Researcher: What surface does this nanobody cover on its target, V-type proton ATPase subunit E from Noctiluca scintillans?

Target: MDPNEAANQIEQMRNFILNEAKDKAEETDLKSKEEFQIEKFKIVDREKQKIRADFVRKIKQLETKQAIDRSTAINASRLKRIMRQSEAADEIFTLTKETLRPKSCDKQFVERILAQGLLALLEEQVVVRCKEADLQLVESCLAPACKLYADTILDQTGASKTCTLSIDKNRFLSKDTLGGVVLSCHNDRIVIDNTVDLRLKLILEQDKPAIKKLLFP

Starting binder: QVQLVESGGRLVQTGGSLRLSCAASGDTFSDYNIGWFRQAPGKEREFVAAIVRSAILKYYADSVAGRFTISRDNAKNTVALQMNSLKPEDTAIYYCAAGRGPDLRSDDTYWGQGTQVTVSS

This is the structural model for those sequences.
Amino acid sequence: MDPNEAANQIEQMRNFILNEAKDKAEETDLKSKEEFQIEKFKIVDREKQKIRADFVRKIKQLETKQAIDRSTAINASRLKRIMRQSEAADEIFTLTKETLRPKSCDKQFVERILAQGLLALLEEQVVVRCKEADLQLVESCLAPACKLYADTILDQTGASKTCTLSIDKNRFLSKDTLGGVVLSCHNDRIVIDNTVDLRLKLILEQDKPAIKKLLFP
Amino acid sequence: QVQLVESGGRLVQTGGSLRLSCAASGDTFSDYNIGWFRQAPGKEREFVAAIVRSAILKYYADSVAGRFTISRDNAKNTVALQMNSLKPEDTAIYYCAAGRGPDLRSDDTYWGQGTQVTVSS
């Protein structure tokens, strides 16, 4: 867990507690202003019922927040793992970035983007989607990509890890796709977009401020 | 700092499709991971889908995987949720959430006000 994320969670709870204390202080001040014993009993009973209702409401809000946090935490731990591990694949990503520029969907490029996706996922079963025109090319890359993945894991960690890689022939990417692949696992719950289209878009977004600065100083 | 406005919710028939949009104002949307959550009457708010700031990684709840697609356009400061093969169980208020961390659980997560989706039989 990121230390900044842990600090943010603690800050959320601290702010909730502080607001509760402020509300109680106001109620106490109202009670301290009234020393008339008969009216004090009526006001105290009324305020107790308000406090109980507020408490019930806040418990329900906290239970709702906890359910959201738990569901998000399960998903977030997978996302955090993948994001940290994608840094280990930066060398492959850099080489892929250099080949995105013009075009070509050659075998070596496809093998590398498949392996990069596998390294980011680290799952035993992964499904690949590609455009229909690329089907035969991508099929020829499955075994070499799995080998590159396994060799990379062994070289960098000493561990033995393999992956079963298959193509979803029922759901091709749009024919307008420039190229590349989409990887998914856990029945489409986790999806990595390694298409040429997205990689080109990311390159343009990274260079946009520098290009804008050069054109409009 | 960032304000989120969802749109596109309406009544659709079972098996239909619907596209929700979340637009941001204020801070740069491209710095945030974005999630969609939903809440049906009488139920807890539940996770639907998330997309990281780079758009490379998308994550979906079991109940919507394969049917819903999250996407983002950082140039337009928008995120979309394409919902296909809609079921009555998808009826809910859909909320957009933006956060800098991957878990969308911190005090600095921003939420929209929601958009109602109703799927009739």

Modeller: It covers an exposed strand and neighbouring helices. The binder's CDR2 region pairs backbone to backbone with target R189, V191 and D193. Numbering is sequential along each chain, with no antibody scheme. Every structure and outcome here is a prediction, not a measurement.

Researcher: What happens to binding with S54F?

Modeller: It probably deteriorates. In CDR2, S54 only grazes target L198 and L202. The mutant has no reliable pose, so crowding is just a guess.

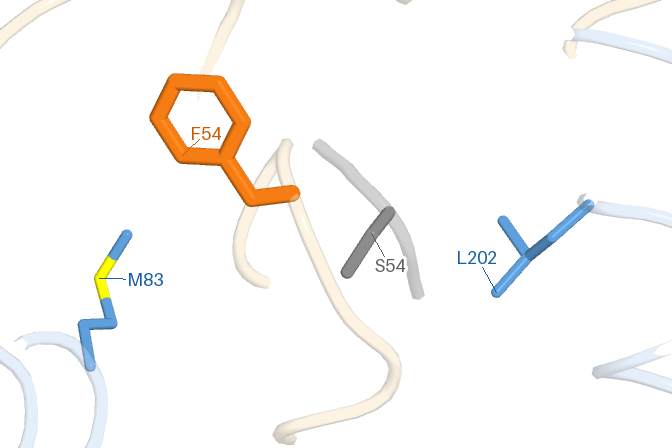
S54F overlaid on the earlier pose, with the old side chain gray, the new orange, and target M83 and L202 blue. The close-ups each come from a single predicted structure, whose polar contacts are dashed; the description keeps to bonds found in a majority of the models.

Researcher: Might D107Y bind more poorly?

Modeller: No, binding should be similar. D107, in CDR3, has no stable contact, and tyrosine merely brushes target A53 and R57 in a shifted pose.

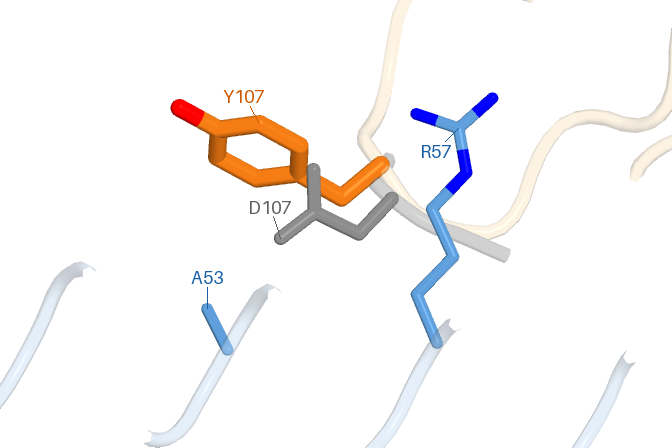
D107Y in the new pose, with target A53 and R57.

Researcher: How should S54W rank against the working design?

Modeller: Far below it, by prediction. Serine's light contact gives way to an uncertain pose, as with phenylalanine, suggesting little room for rings.

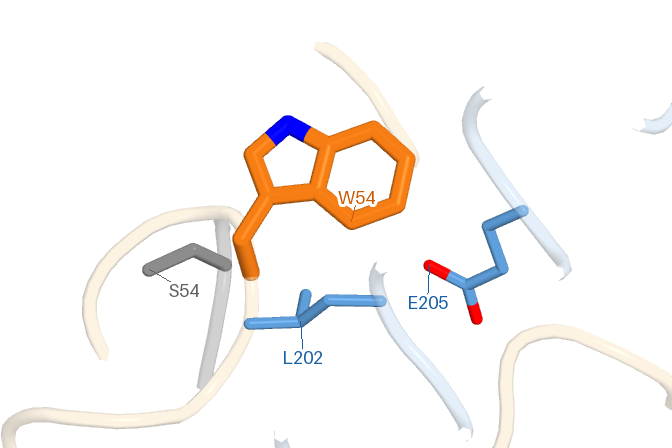
S54W overlaid on the earlier pose, with target L202 and E205.

Researcher: Does K58N do anything to binding?

Modeller: Yes, it likely weakens it. This CDR2 residue keeps its backbone hydrogen bond to target V191, but the binder shifts, separating its Y59 from target R189 and its R72 from target K201.

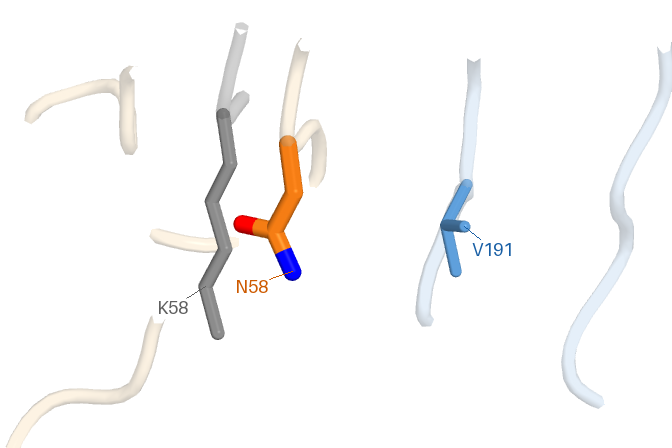
K58N with target V191.

Researcher: Is D103L expected to increase affinity?

Modeller: No, little change is expected. The pose differs, but neither side chain at this CDR3 position holds on to the target.

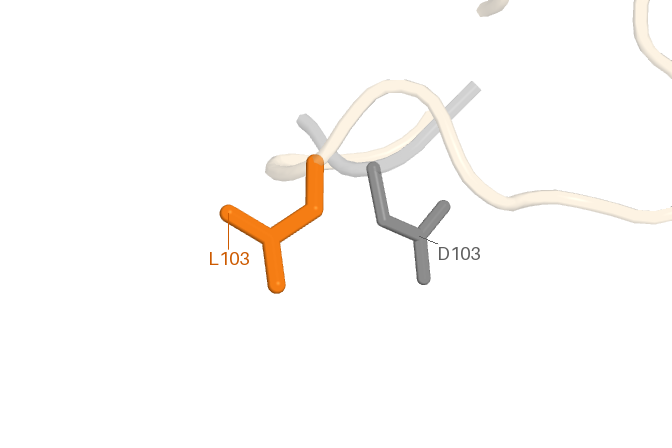
D103L in the new pose, with no target residue nearby.

Researcher: Tell me whether R105G gains or loses affinity.

Modeller: It gains predicted affinity and becomes the working design. R105, in CDR3, rests against target D69, whereas glycine has no lasting contact. The pose shifts and hydrogen bonds to target R189 and K201 disappear, so the contacts don't explain the gain. Perhaps arginine is awkward to accommodate here.

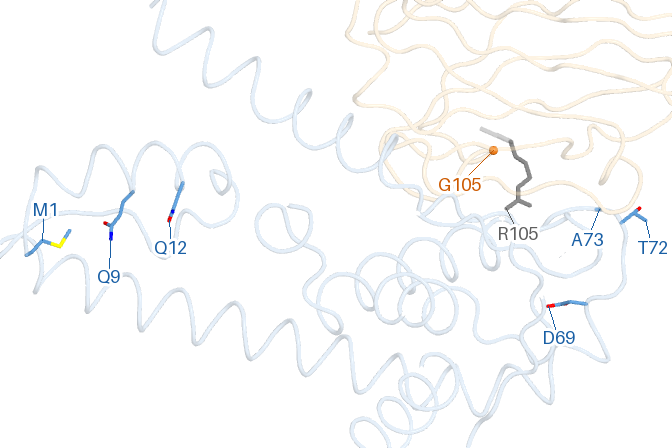
R105G with target residues including D69, T72 and A73.

Researcher: What happens when that glycine becomes leucine, G105L?

Modeller: Binding probably improves, and the edit is kept. Where glycine offers nothing, leucine meets target I68, T72, A73 and A76, a largely nonpolar patch that plausibly suits it. The pose adjusts, bringing framework F37 against target T72 and framework E44 against target D69, despite their like charges.

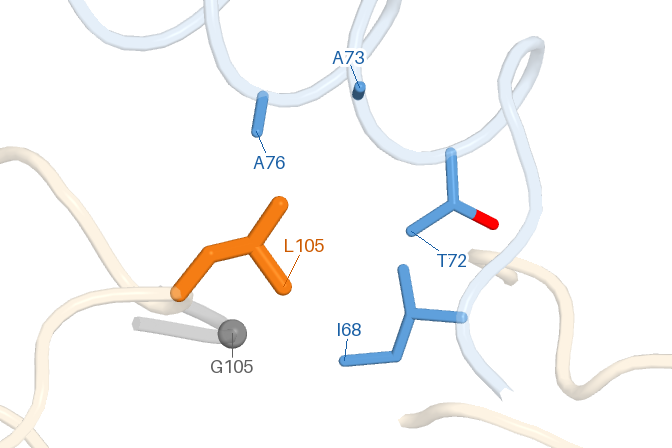
G105L in the new pose, with target I68, T72, A73 and A76.

Researcher: Might S54T with P102F bind more poorly?

Modeller: No, it should bind better, and both edits carry forward. Threonine touches target L202, as serine does by now. In CDR3, P102 contacts target K80 and M83, and phenylalanine extends to R84 and E87, probably covering the nonpolar stems of these long side chains. Binder E44 also gains a hydrogen bond to target D69's backbone. Neither edit can take the credit alone.

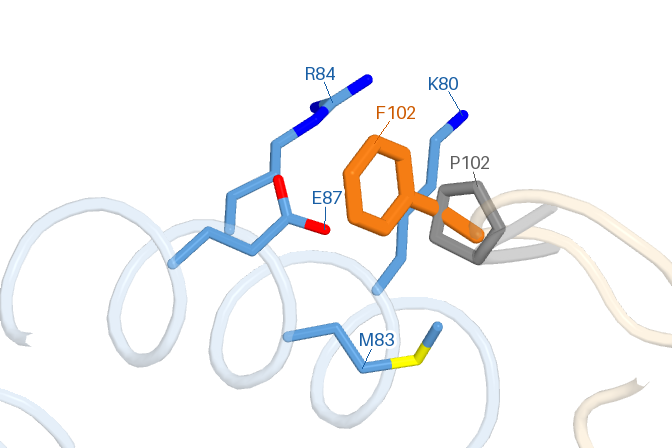
P102F with target K80, M83, R84 and E87.

Researcher: Where should V52T rank?

Modeller: Below the working design in predicted binding. Both CDR2 side chains touch target M83, but binder L57 loses target I192 and binder Y59 loses target I82. A hydroxyl may be unwelcome in this hydrophobic cluster.

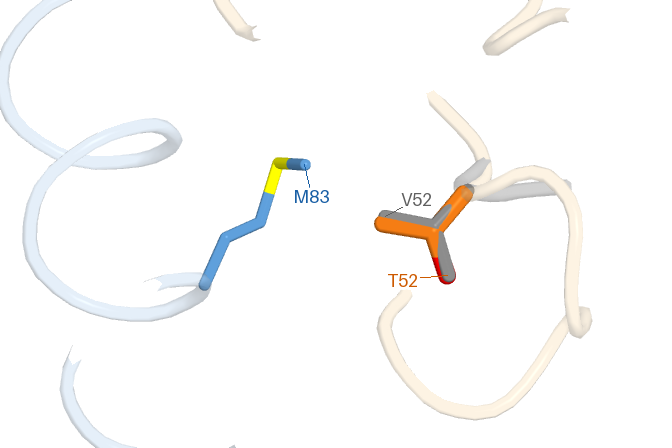
V52T with target M83.

Researcher: Does I56L affect binding at all?

Modeller: Yes, it weakens modelled binding greatly. Leucine keeps this CDR2 position's backbone bond to target D193 and contact with L202, adding L198 and R199. Elsewhere, binder E44 loses target I68 and the bond to D69. The different branching may seat the binder less well despite the added contacts.

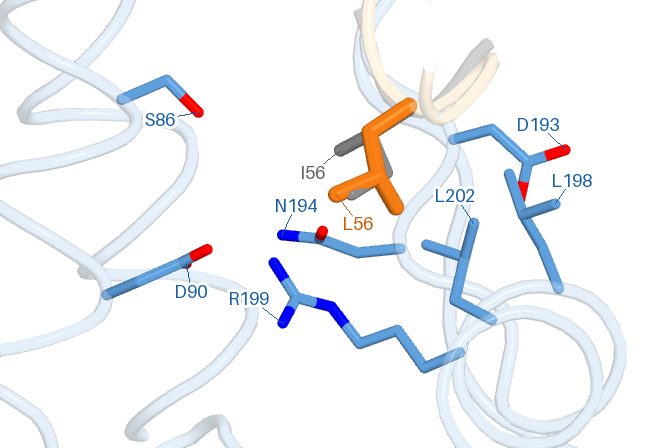
I56L with target residues including D193, L198, R199 and L202.

Researcher: Should D107G increase affinity?

Modeller: No, a large decrease is expected. Neither residue steadily contacts the target, but the pose moves. E44 loses those same contacts, and framework F47 loses its backbone hydrogen bond with target T72, although other framework contacts form along the strand. Since tyrosine is tolerated in the starting design, glycine may make CDR3 too flexible.

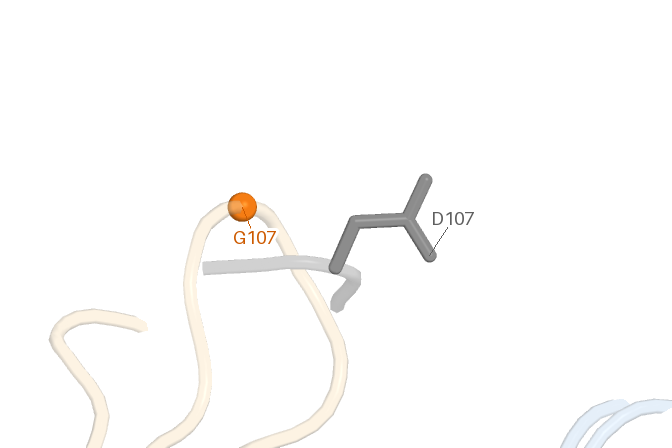
D107G in the new pose, with no target residue nearby.

Researcher: Does Y59E gain or lose affinity?

Modeller: It is predicted to lose a great deal. Y59, in CDR2, hydrogen-bonds to target N75 and R189 and lies against R78, L79, I82 and I190. Glutamate retains only I190, in a different pose. A charged carboxylate presumably cannot replace a ring bridging helix and strand.

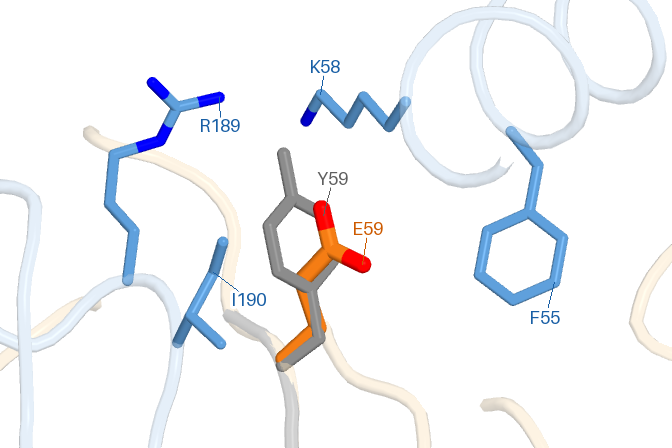
Y59E in the new pose, with target F55, K58, R189 and I190.

Researcher: What happens with N33I and L105V together?

Modeller: Binding probably deteriorates. N33, in CDR1, skims target M83, and L105 touches target A76; neither replacement keeps a contact. The pose shifts, breaking the E44 and F47 hydrogen bonds. Valine may be too short, but the two effects can't be separated.

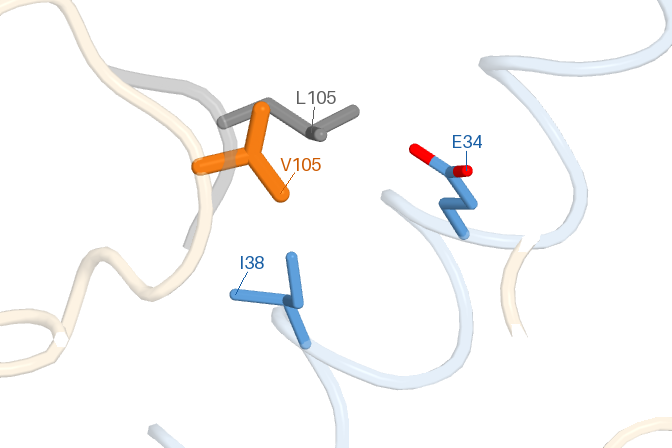
L105V in the new pose, with target E34 and I38.

Researcher: Might the mutant with V52Y and F102D bind more poorly?

Modeller: Yes, much poorer binding is expected. Position 52 loses target M83, and position 102 loses its whole helical patch as the pose shifts. Tyrosine may be too bulky, aspartate may be repelled by target E87, or both.

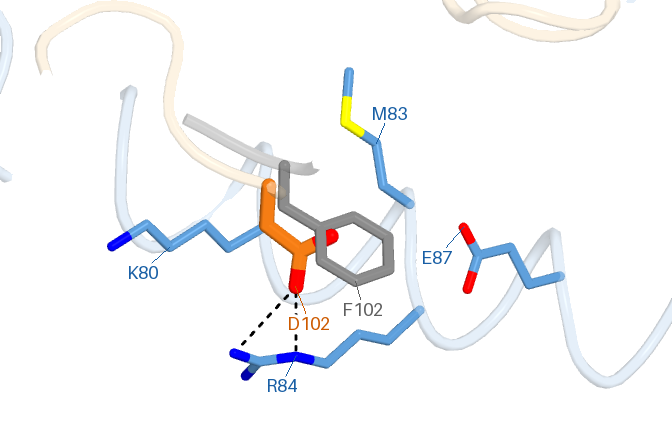
F102D with target K80, M83, R84 and E87.

Researcher: How should F102Q rank?

Modeller: Below the working design, by prediction. Glutamine still lies along target K80, M83 and R84 and even hydrogen-bonds to E87. That bond apparently does not repay the loss of the ring's broad nonpolar face.

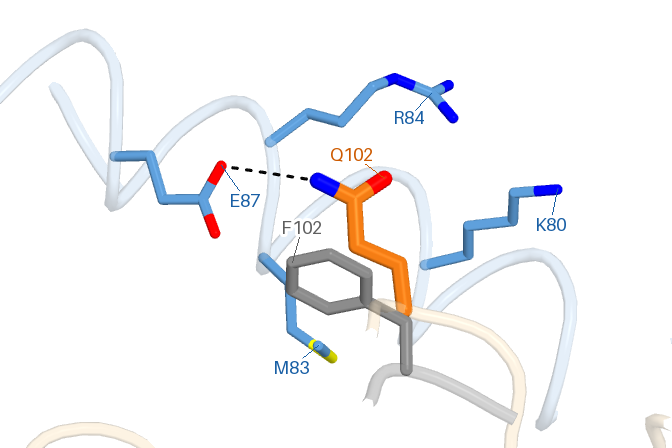
F102Q with target K80, M83, R84 and E87.

Researcher: Do T54N and L57F together change binding?

Modeller: Yes, they likely weaken it. Position 54 trades target L202 for a hydrogen bond to D90. Also in CDR2, position 57 keeps target I192 but leaves I82 and M83 for S86, F93 and A120. Binder R53 gains a salt bridge to target E87, while the E44 and F47 hydrogen bonds go. Either edit could be responsible.

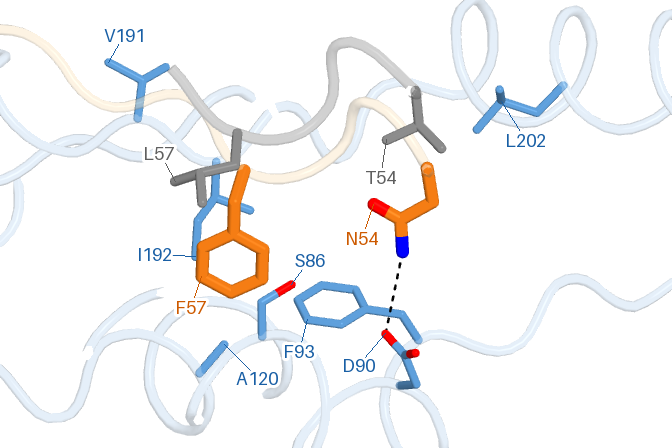
L57F and T54N with target residues including S86, D90, F93, I192 and L202.

Researcher: Is L105R expected to raise affinity?

Modeller: No, a large drop is expected. Leucine's contact with target A76 vanishes, arginine finds no steady partner, and the shifted binder loses the E44 and F47 hydrogen bonds. This fits the idea that a long, charged side chain is worse here than none.

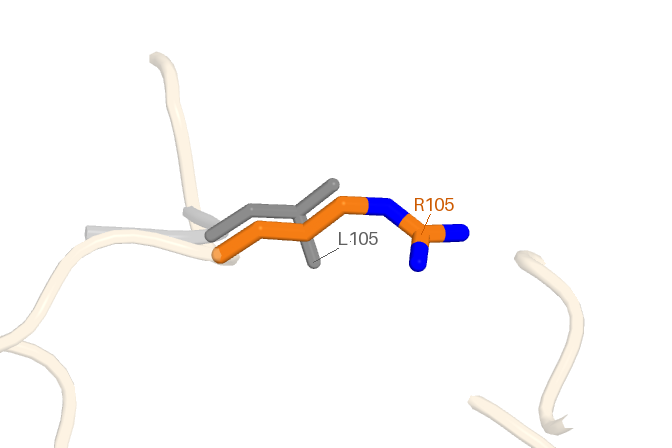
L105R in the new pose, with no target residue nearby.

Researcher: Tell me whether I56Y gains or loses affinity.

Modeller: It loses predicted affinity. The backbone bond to target D193 survives, but tyrosine leaves L202 and hydrogen-bonds to target S86 and Q116. Binder A55 also loses target L198. Taken with I56L, this suggests that isoleucine's particular shape matters.

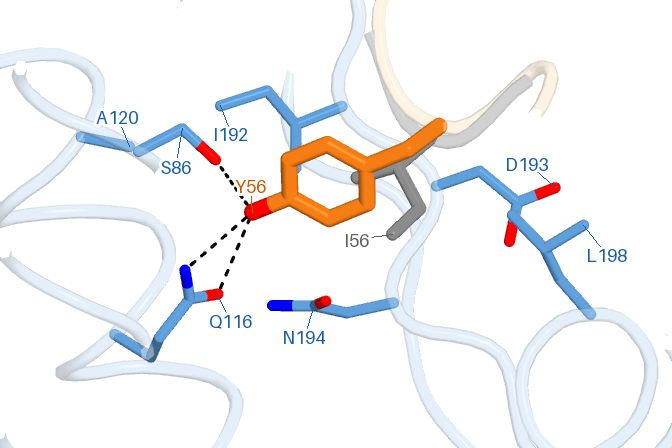
I56Y with target residues including S86, Q116, I192 and D193.

Researcher: Which design is best overall?

Modeller: The working design carrying S54T, P102F and R105L, the last reached through glycine. It is predicted to bind far better than the start, with a confidently modelled interface.

Final binder: QVQLVESGGRLVQTGGSLRLSCAASGDTFSDYNIGWFRQAPGKEREFVAAIVRTAILKYYADSVAGRFTISRDNAKNTVALQMNSLKPEDTAIYYCAAGRGFDLLSDDTYWGQGTQVTVSS

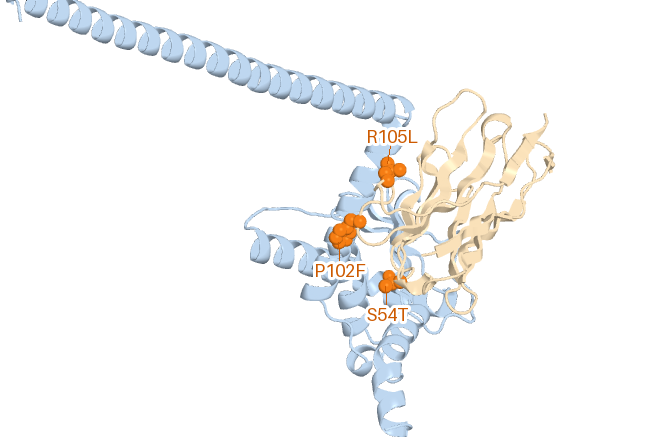
The final complex, with the target pale blue, the binder pale orange and the changed side chains as orange spheres.

Researcher: What does this target want from a binder?

Modeller: The predictions favor backbone pairing from binder I56, K58 and Y60 to the target strand, with Y59 bridging to the helix. Side chains matter even where the backbone makes the bond: isoleucine is preferred at 56, and lysine over asparagine at 58. Nearby, the favored design places nonpolar V52 and L57 against target M83 and a small residue at 54.

In CDR3, the predictions favor an aromatic ring at 102 and leucine at 105 along the helix, while framework E44 and F47 hold target D69 and T72. They argue against large rings at 54, polar replacements at 52 or 102, glutamate at 59, arginine at 105 and glycine at 107. An added hydrogen bond seems a poor trade when it displaces well-fitted nonpolar contact.